# Ranking nanobody variants against acylphosphatase

The target is acylphosphatase: MTTNNNGQAEERRAKTVRVLIKGRIQGVFYRNWTVENARELGMNGWVRNRRDGSVEALFSGDTQLVDRMVEKCRCGPNGASVTGVQVHPSSETAGDGFQKKPTL

The starting nanobody, numbered sequentially along its chain: QVQLVESGGGLVQAGGSLRLSCAASGFTVSDYIMAWFRRAPGKEREFVAAIIGKKGIAYYTDSVKGRFTISRDHAKNTVSLQMNSLRPEDTAVYYCARHKTISFSRSTSAIAYWGQGTRVTVSA

Co-folded model of the target and the binder:
């Protein structure tokens, strides 16, 4: 772990969050929308459906762009009815790129 | 062969403007995350601006936000940095950069290719 002010300030402008999205969400449509938007913002991570009807995502990247992505998720694509977005800090290491994962 | 060639640097009075240009060859600029970094005398390279994704979303370090504008031109295959309201602390060698992957990071470790740099000097 590096806590030195020069390297720390630059690297600490990144974060990883796990997001749980609830509502009447068309899974494939919501997931495809999420992939496109997360990739446009240069993020690593993934998105998947959960069997309870929610959508779960991991967003890893620049703090400001992660916050922007989370705000986009509160609206979602046309046709989505988002009723809740829960955001939790995460230490999960995201792979390179952003993609869909199997339903859990 | 990937090549990045910066131009447009020079000497300018504080409050003035400069436009930097980066000519790219060997790849299409709109397919990658393109960035500008700068190195002030006695310091390490630091992130200045990036243009991200197919829609070209611009992102800036806080000290240049509102004064600098990054853009790209697909037809000319160039990336530009319009620098307005320049300050002496903007004095640096400016580098055009291409990211390794489609993932954005401010770290120099995220960069695959660098240009040679163009010098900008802002006098008080």
């Amino acid at each position: 772990m590096t806590t030195n002010n020069n390297g720390q300030a630059e690297e600490r402008r990144a974060k990883t969050v796990r997001v749980l999205i609830k509502g009447r969400i068309q899974g494939v449509f919501y997931r495809n929308w999420t992939v496109e938007n997360a990739r446009e913002l240069g993020m690593n991570g993934w998105v998947r459906n959960r069997r309870d009807g929610s959508v779960e995502a991991l967003f890893s990247g620049d703090t400001q762009l992660v916050d922007r992505m989370v705000e986009k998720c509160r609206c979602g694509p046309n046709g989505a009815s988002v009723t809740g977005v829960q955001v939790h800090p995460s230490s999960e290491t995201a792979g390179d790129g952003f993609q869909k994962k199997p339903t859990l | 062969q990937v090549q990045l060639v910066e131009s447009g640097g020079g000497l300018v009075q504080a409050g003035g403007s400069l436009r930097l240009s980066c000519a790219a060859s060997g790849f299409t600029v709109s397919d990658y995350i393109m960035a500008w970094f700068r190195r002030a005398p006695g310091k390490e390279r630091e992130f200045v601006a990036a243009i991200i994704g197919k829609k070209g979303i611009a992102y800036y370090t806080d000290s240049v936000k509102g004064r600098f504008t990054i853009s790209r031109d697909h037809a000319k295959n160039t990336v530009s940095l319009q620098m307005n309201s320049l300050r002496p602390e903007d004095t640096a060698v400016y580098y055009c950069a291409r990211h390794k992957t489609i993932s954005f990071s401010r770290s120099t470790s995220a960069i695959a290719y660098w240009g040679q740099g163009t010098r900008v000097t802002v006098s008080a």

All structures and binding outcomes here are computed predictions, and none has been measured.

1. Binder Lys55 lies against target Glu40 and hydrogen-bonds to it through its own backbone. Binder Ile102 grazes target Gly42 and Gly97, and binder Ser103 hydrogen-bonds to target Asn44. Before Lys55→Ser/Ile102→Pro/Ser103→Thr goes on an order sheet, does it hurt binding? Prediction: yes, binding suffers. The mutant cannot be placed reliably on the target, so its contacts are unknown, though proline may distort the CDR3 loop. The start remains the working design.

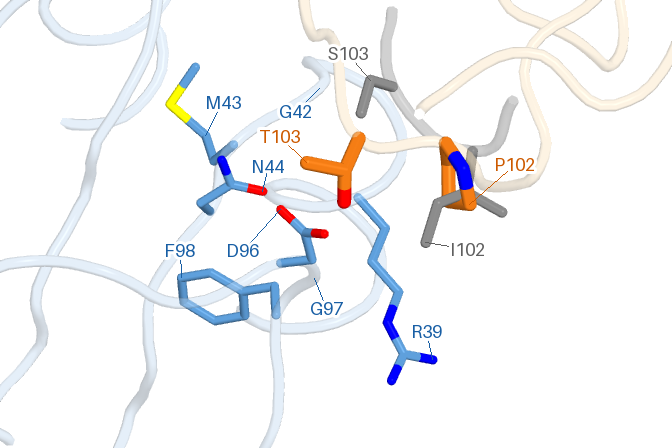
Ser103→Thr and Ile102→Pro near target Gly42, Asn44 and Gly97, with old side chains gray, new ones orange and target residues blue. Here and below, any dashes link polar atoms that lie close in one sampled model; a bond that most other predictions lack is treated as absent in the text.

2. Binder Tyr59 hydrogen-bonds to target Asp62 and rests against it and Gln64, while binder Ile102 makes only light contact and Ser107 none that lasts. Is Tyr59→Lys/Ile102→Val/Ser107→Leu an upgrade? Prediction: no, a downgrade. No dependable complex emerges. A flexible, charged lysine may replace the ring's packing poorly, although three simultaneous changes leave the cause open.

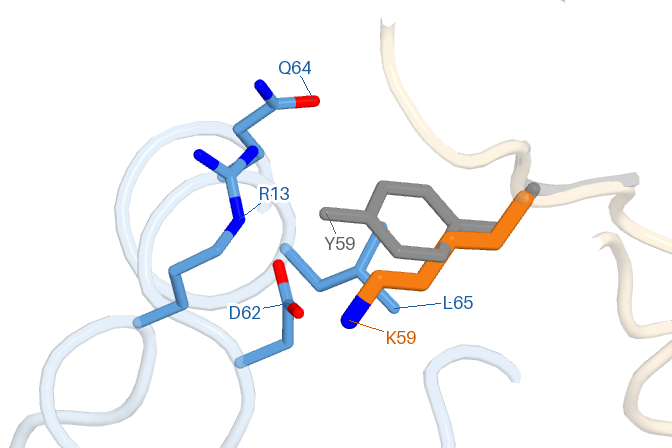
Tyr59→Lys, overlaid on the working design's pose, near target Asp62, Gln64 and Leu65.

3. Near the lightly engaged Ile102, binder Phe104 pairs its backbone with target Gly42 and leans on target Asp62. Binder Arg106 forms a salt bridge with that aspartate and touches target Glu10 and Arg13. How does Ile102→Tyr/Phe104→Val/Arg106→Asp alter recognition of the target? Prediction: recognition worsens. The binding geometry is uncertain, but turning a positive charge negative beside target Asp62 plausibly exchanges attraction for repulsion.

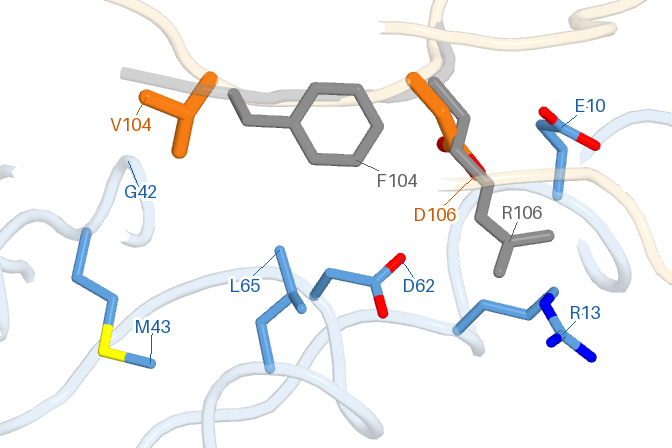
Phe104→Val and Arg106→Asp, overlaid on the working design's pose, near target Arg13, Gly42 and Asp62.

4. Binder Ser103 and Arg106 make polar links to target Asn44 and Asp62, respectively. Is Ser103→Leu/Arg106→His a gain-of-affinity change? Prediction: no, it reduces affinity. The mutant finds no convincing placement. Leucine has no hydroxyl, and histidine is shorter than arginine and mostly uncharged, so both links may be lost.

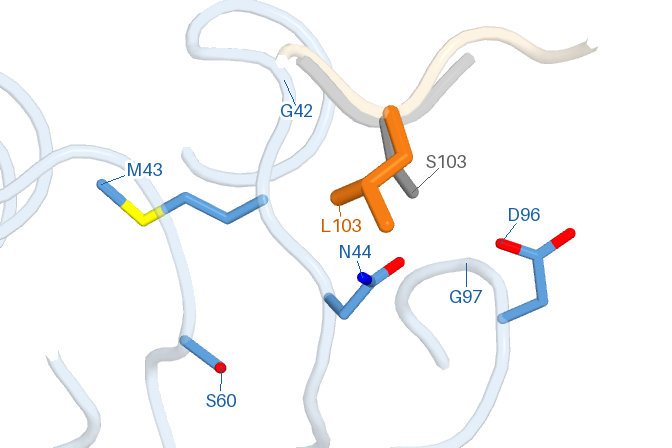
Ser103→Leu, overlaid on the working design's pose, near target Gly42 and Asn44.

5. Binder Ile57 brushes target Glu40, Leu41 and Arg68, while binder Ser103 and Arg106 hold their hydrogen bond and salt bridge. Does Ile57→Arg/Ser103→Glu/Arg106→His enhance binding? Prediction: no, it reduces binding. The new contacts cannot be read with confidence. A weakened salt bridge could contribute, as could a new positive charge near target Arg68.

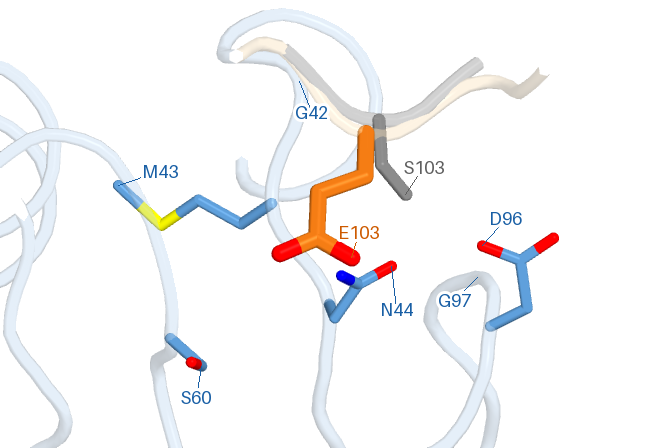
Ser103→Glu, overlaid on the working design's pose, near target Asn44 and Asp96.

6. Binder Ile102 skims target Gly42 and Gly97, and binder Phe104 meets target Gly42 and Asp62. How does Ile102→Trp/Phe104→Asn change binding? Prediction: it boosts binding, and this mutant becomes the working design. Trp102 lightly touches target Arg39, Gly42 and Met43. Asn104 keeps the backbone pairing, adds hydrogen bonds to the backbone of target Leu41, Gly42 and Asp62, and fits against target Gly42, Gly61, Asp62 and Leu65. Binder Ile52 gains packing against target Glu40 as binder Lys55 loses it, and binder Tyr59 gives up its hydrogen bond and its contact with target Gln64. The amide seems to suit the exposed target backbone, but either substitution could account for the gain.

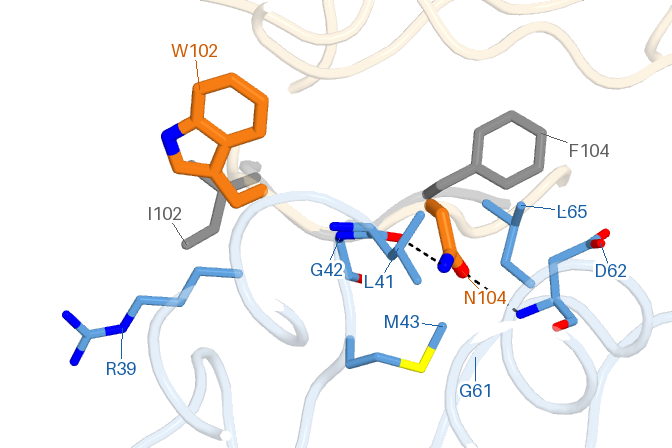
Phe104→Asn and Ile102→Trp among target Arg39, Leu41, Gly42, Asp62 and Leu65.

7. Binder Tyr59 now rests on target Asp62 and Leu65, and binder Arg106 bridges to target Asp62 while lying against target Arg13. Would ordering Tyr59→Phe/Arg106→Tyr mean weaker binding? Prediction: yes, binding suffers badly. No trustworthy arrangement is found. Phenylalanine removes only a hydroxyl that no longer bonds to the target, so the lost arginine is the likelier cause.

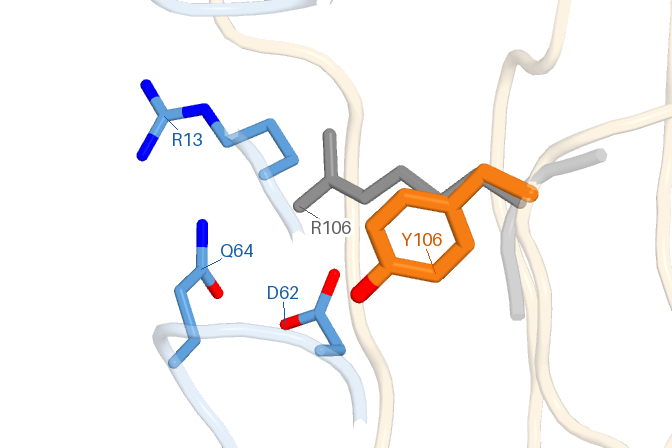
Arg106→Tyr, overlaid on the working design's pose, near target Arg13, Asp62 and Gln64.

8. The backbone of binder Lys55 bonds to target Glu40, and binder Tyr59 and Arg106 both contact target Asp62. Is Lys55→Asn/Tyr59→Asn/Arg106→Ser an upgrade? Prediction: no, a steep downgrade. The complex is poorly defined, perhaps because these smaller, neutral side chains surrender packing surface and a salt bridge together.

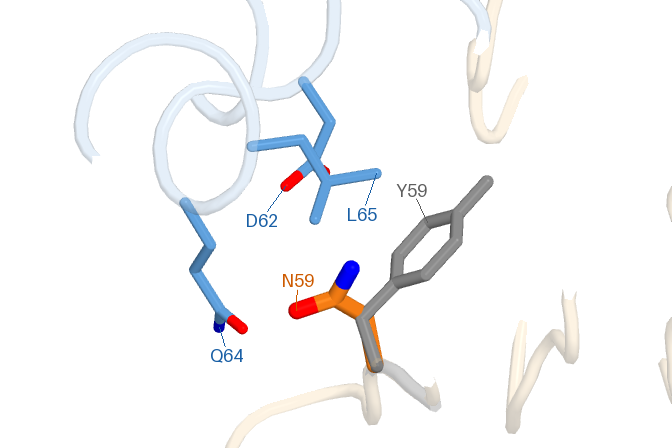
Tyr59→Asn, overlaid on the working design's pose, near target Asp62, Gln64 and Leu65.

9. Binder Tyr59 covers target Asp62 and Leu65, whereas binder Ser103 now only grazes target Gly42 and Asn44. How does Tyr59→Val/Ser103→Met alter recognition? Prediction: recognition worsens sharply. With no reliable structure, the reason is conjecture: valine may fall short of the surface that tyrosine reaches, and methionine may be too long for the serine's place.

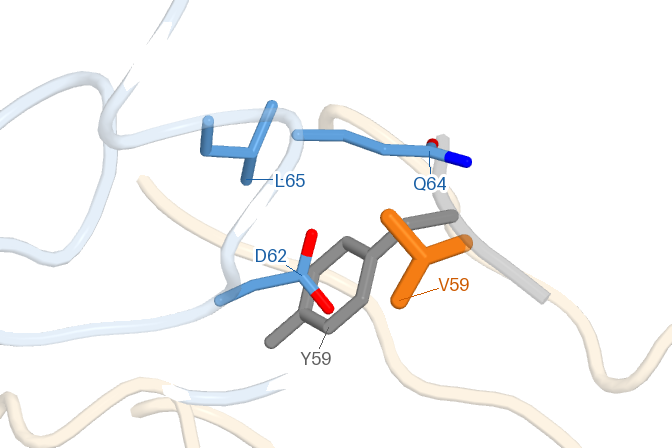
Tyr59→Val beside target Asp62, Gln64 and Leu65.

10. Binder Ile57 sits against target Leu41 and Arg68, and binder Arg106 pairs with target Asp62. Does Ile57→Trp/Arg106→Ala bring a gain in affinity? Prediction: no, it greatly reduces affinity. The binder has no clear docking position. Alanine cannot form the salt bridge, and a bulky indole may crowd the site that isoleucine occupies.

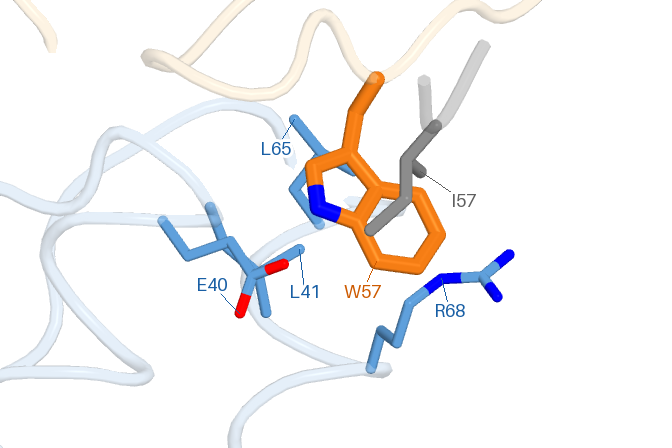
Ile57→Trp beside target Glu40, Leu41, Leu65 and Arg68.

11. Binder Tyr59 leans on target Asp62 and Leu65, and binder Asn104 bonds to the backbone of target Leu41, Gly42 and Asp62. Does Tyr59→Ser/Asn104→Thr enhance binding? Prediction: no, it reduces binding severely. The modelled interface is too uncertain to interpret. Serine probably leaves a gap where the ring lies, and threonine, which branches close to the backbone, may fit position 104 poorly.

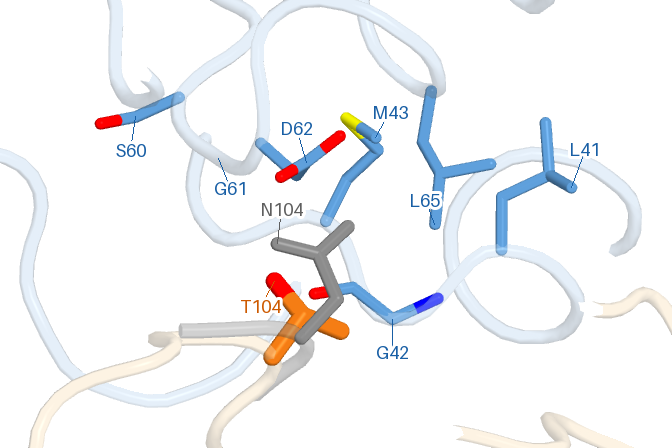
Asn104→Thr, overlaid on the working design's pose, near target Leu41, Gly42 and Asp62.

12. Binder Lys55 makes its backbone bond to target Glu40, binder Ala58 has no stable contact, and binder Trp102 skims target Arg39, Gly42 and Met43. Briefly, what does Lys55→Arg/Ala58→Pro/Trp102→Gly do to binding? Prediction: it erodes binding heavily. No credible complex forms, and the modest contacts of the old side chains do not explain so large a loss. Glycine might make CDR3 too flexible.

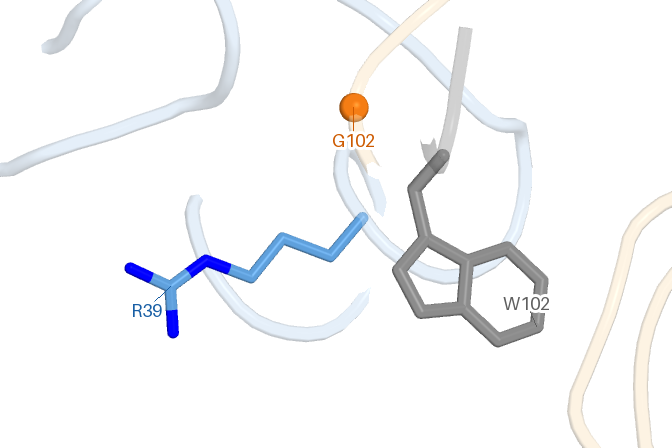
Trp102→Gly, overlaid on the working design's pose, near target Arg39.

13. Binder Gly53 just reaches target Glu40, and binder Arg106 contacts target Arg13 and Asp62. Before ordering Gly53→Tyr/Arg106→Tyr, should we expect it to hurt binding? Prediction: yes, binding suffers greatly. The mutant's placement is unresolved. As in mutant 7, tyrosine cannot supply the arginine's charge, and a large ring in place of glycine may also disturb CDR2.

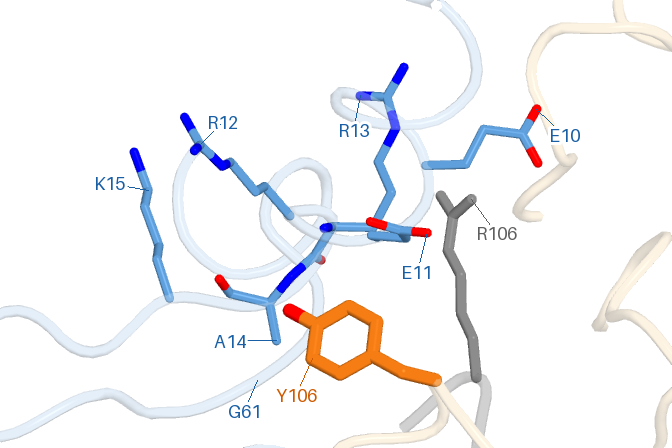
Arg106→Tyr, overlaid on the working design's pose, near target Glu10, Arg13 and Gly61.

14. Binder Lys55 bonds through its backbone to target Glu40, and binder Asn104 nestles among target Gly42, Gly61, Asp62 and Leu65. Is Lys55→His/Asn104→Tyr an upgrade? Prediction: no, a major downgrade. There is no dependable view of the new contacts. Tyrosine's hydroxyl-tipped ring may be too long for this site, or the loss may come from replacing the lysine.

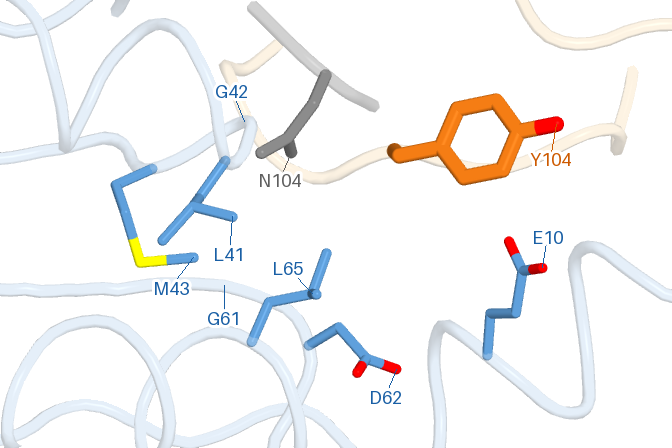
Asn104→Tyr among target Leu41, Gly42, Asp62 and Leu65.

15. Binder Ala58 has no lasting partner on the target, while binder Asn104 hydrogen-bonds to target Leu41, Gly42 and Asp62. How does Ala58→Pro/Asn104→Phe alter recognition? Prediction: recognition improves, and both substitutions join Trp102 in the working design. Pro58 likewise has no stable contact. The restored Phe104 loses the amide's hydrogen bonds but keeps the backbone pairing with target Gly42 and presses against target Asp62 and Leu65. Binder Tyr59 regains its bond to target Asp62 and its contact with Gln64, and packing against target Glu40 passes from binder Ile52 back to Lys55. Nonpolar packing may repay the lost bonds, or proline may steady CDR2. Evidently a design can outrank the start without Asn104.

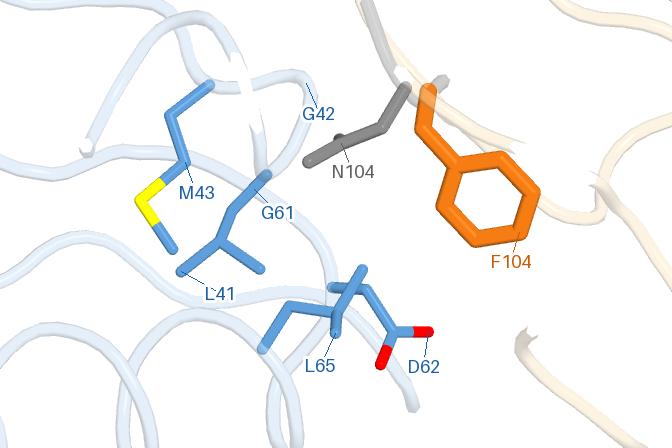
Asn104→Phe among target Gly42, Gly61, Asp62 and Leu65.

16. Binder Tyr59 hydrogen-bonds to target Asp62 and also covers Gln64 and Leu65. Binder Trp102 grazes target Gly42, and binder Ala112 makes no consistent contact. Is Tyr59→Leu/Trp102→Lys/Ala112→Gly a gain-of-affinity change? Prediction: yes, affinity improves, and all three substitutions enter the working design. Leu59 lies against target Gln64 and Leu65, Lys102 still only brushes target Gly42, and Gly112 remains unengaged. The binder's own framework Asp62 regains a salt bridge with target Arg13 that the starting design also has. Leucine may preserve the useful packing while letting the framework settle closer, though its share of the gain is not isolated.

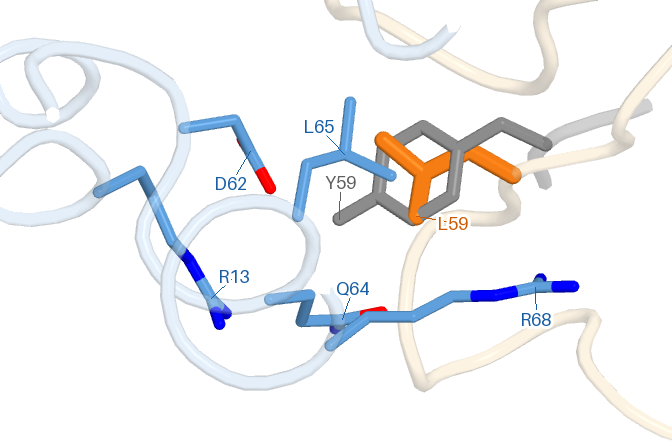
Tyr59→Leu beside target Arg13, Asp62, Gln64 and Leu65.

17. The backbone of binder Lys54 bonds to target Glu40, and the ring of binder Phe104 rests on target Asp62 and Leu65. Does Lys54→Arg/Phe104→His enhance binding? Prediction: no, it reduces binding. Arg54 keeps its backbone bond and His104 still pairs with target Gly42, but the ring's packing disappears. The smaller, more polar histidine probably fills this site less well.

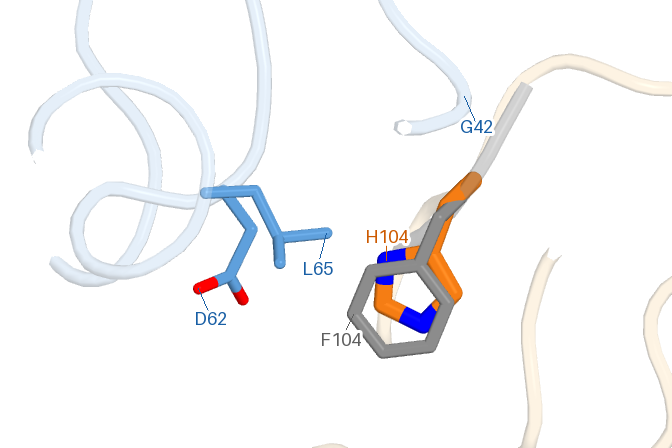
Phe104→His beside target Gly42, Asp62 and Leu65.

18. Binder Gly53 lightly touches target Glu40, and binder Leu59 spans target Gln64 and Leu65. In short, how does Gly53→Thr/Leu59→Val change binding? Prediction: it erodes binding. Thr53 still only grazes target Glu40, and the shorter Val59 keeps target Leu65 but loses Gln64. Binder Lys54 also loses its backbone bond to target Glu40, perhaps because threonine reshapes the loop. A new hydrogen bond from binder Arg106 to target Gln64 apparently fails to compensate.

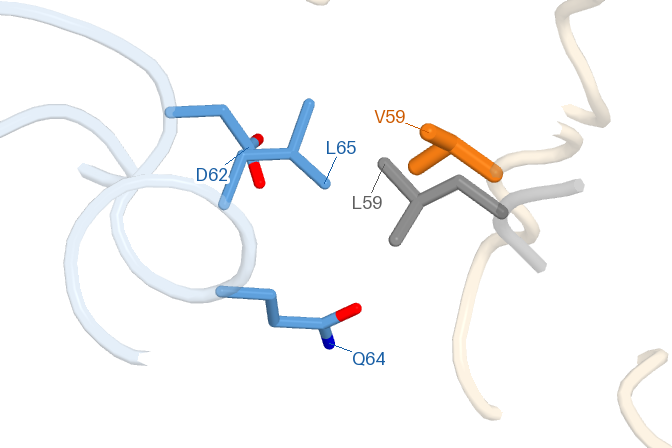
Leu59→Val beside target Asp62, Gln64 and Leu65.

19. Binder Lys55 bonds to and lies along target Glu40, binder Lys102 skims target Gly42, and binder Arg106 pairs with target Asp62 close to the like-charged target Arg13. If Lys55→Ser/Lys102→Arg/Arg106→Glu goes on the order sheet, does binding suffer? Prediction: yes, severely, and the working design stays as it is. No reliable complex emerges. Glutamate might seem a good partner for target Arg13, but repulsion from target Asp62 plausibly outweighs that, and serine may lose the lysine's packing.

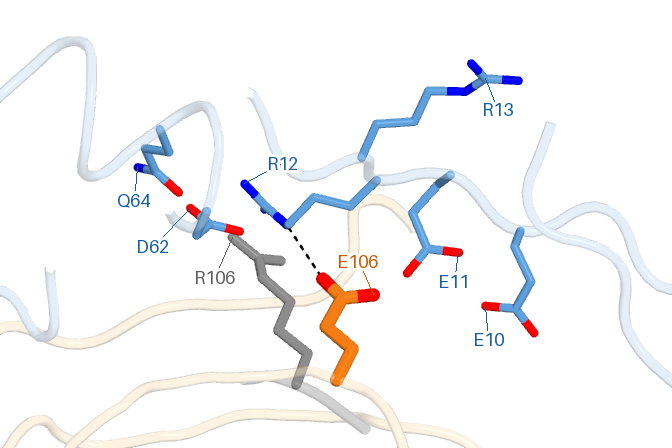
Arg106→Glu near target Glu10, Arg13 and Asp62.

The best design overall is mutant 16, which carries Ala58→Pro/Tyr59→Leu/Ile102→Lys/Ala112→Gly relative to the start. It is predicted to bind far better than the start, with a confidently modelled interface.

Its sequence is: QVQLVESGGGLVQAGGSLRLSCAASGFTVSDYIMAWFRRAPGKEREFVAAIIGKKGIPLYTDSVKGRFTISRDHAKNTVSLQMNSLRPEDTAVYYCARHKTKSFSRSTSAIGYWGQGTRVTVSA

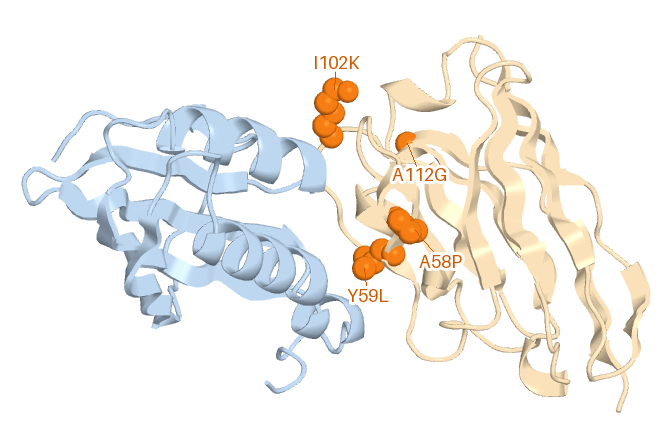
The whole final complex, with the target pale blue, the binder pale orange and the side chains that differ from the start as orange spheres.

Against this target, the predictions favor a CDR3 that presents Ser103 to target Asn44, Phe104 to target Gly42, Asp62 and Leu65, and Arg106 to target Asp62. That suggests a small hydrogen-bonding side chain at 103, a nonpolar ring at 104 (where asparagine is also accommodated) and a long, positive side chain at 106. Every mutant that replaces Ser103 or Arg106 ranks lower, although each also carries other changes. Position 102 makes little contact and accepts residues as different as tryptophan and lysine.

In CDR2, the predictions favor nonpolar Ile52 and Ile57 against target Leu41, backbone bonds from binder Lys54 and Lys55 to target Glu40, and a leucine at 59 that reaches both target Gln64 and Leu65. The binder's framework Asp62 adds a salt bridge to target Arg13. With the caution that no substitution is tested alone, the predictions disfavor removing or reversing the charge at binder position 106, enlarging 53, 57 or 103, replacing Lys55, shrinking 59 to valine or a small polar residue, and putting histidine, tyrosine, threonine or valine at 104.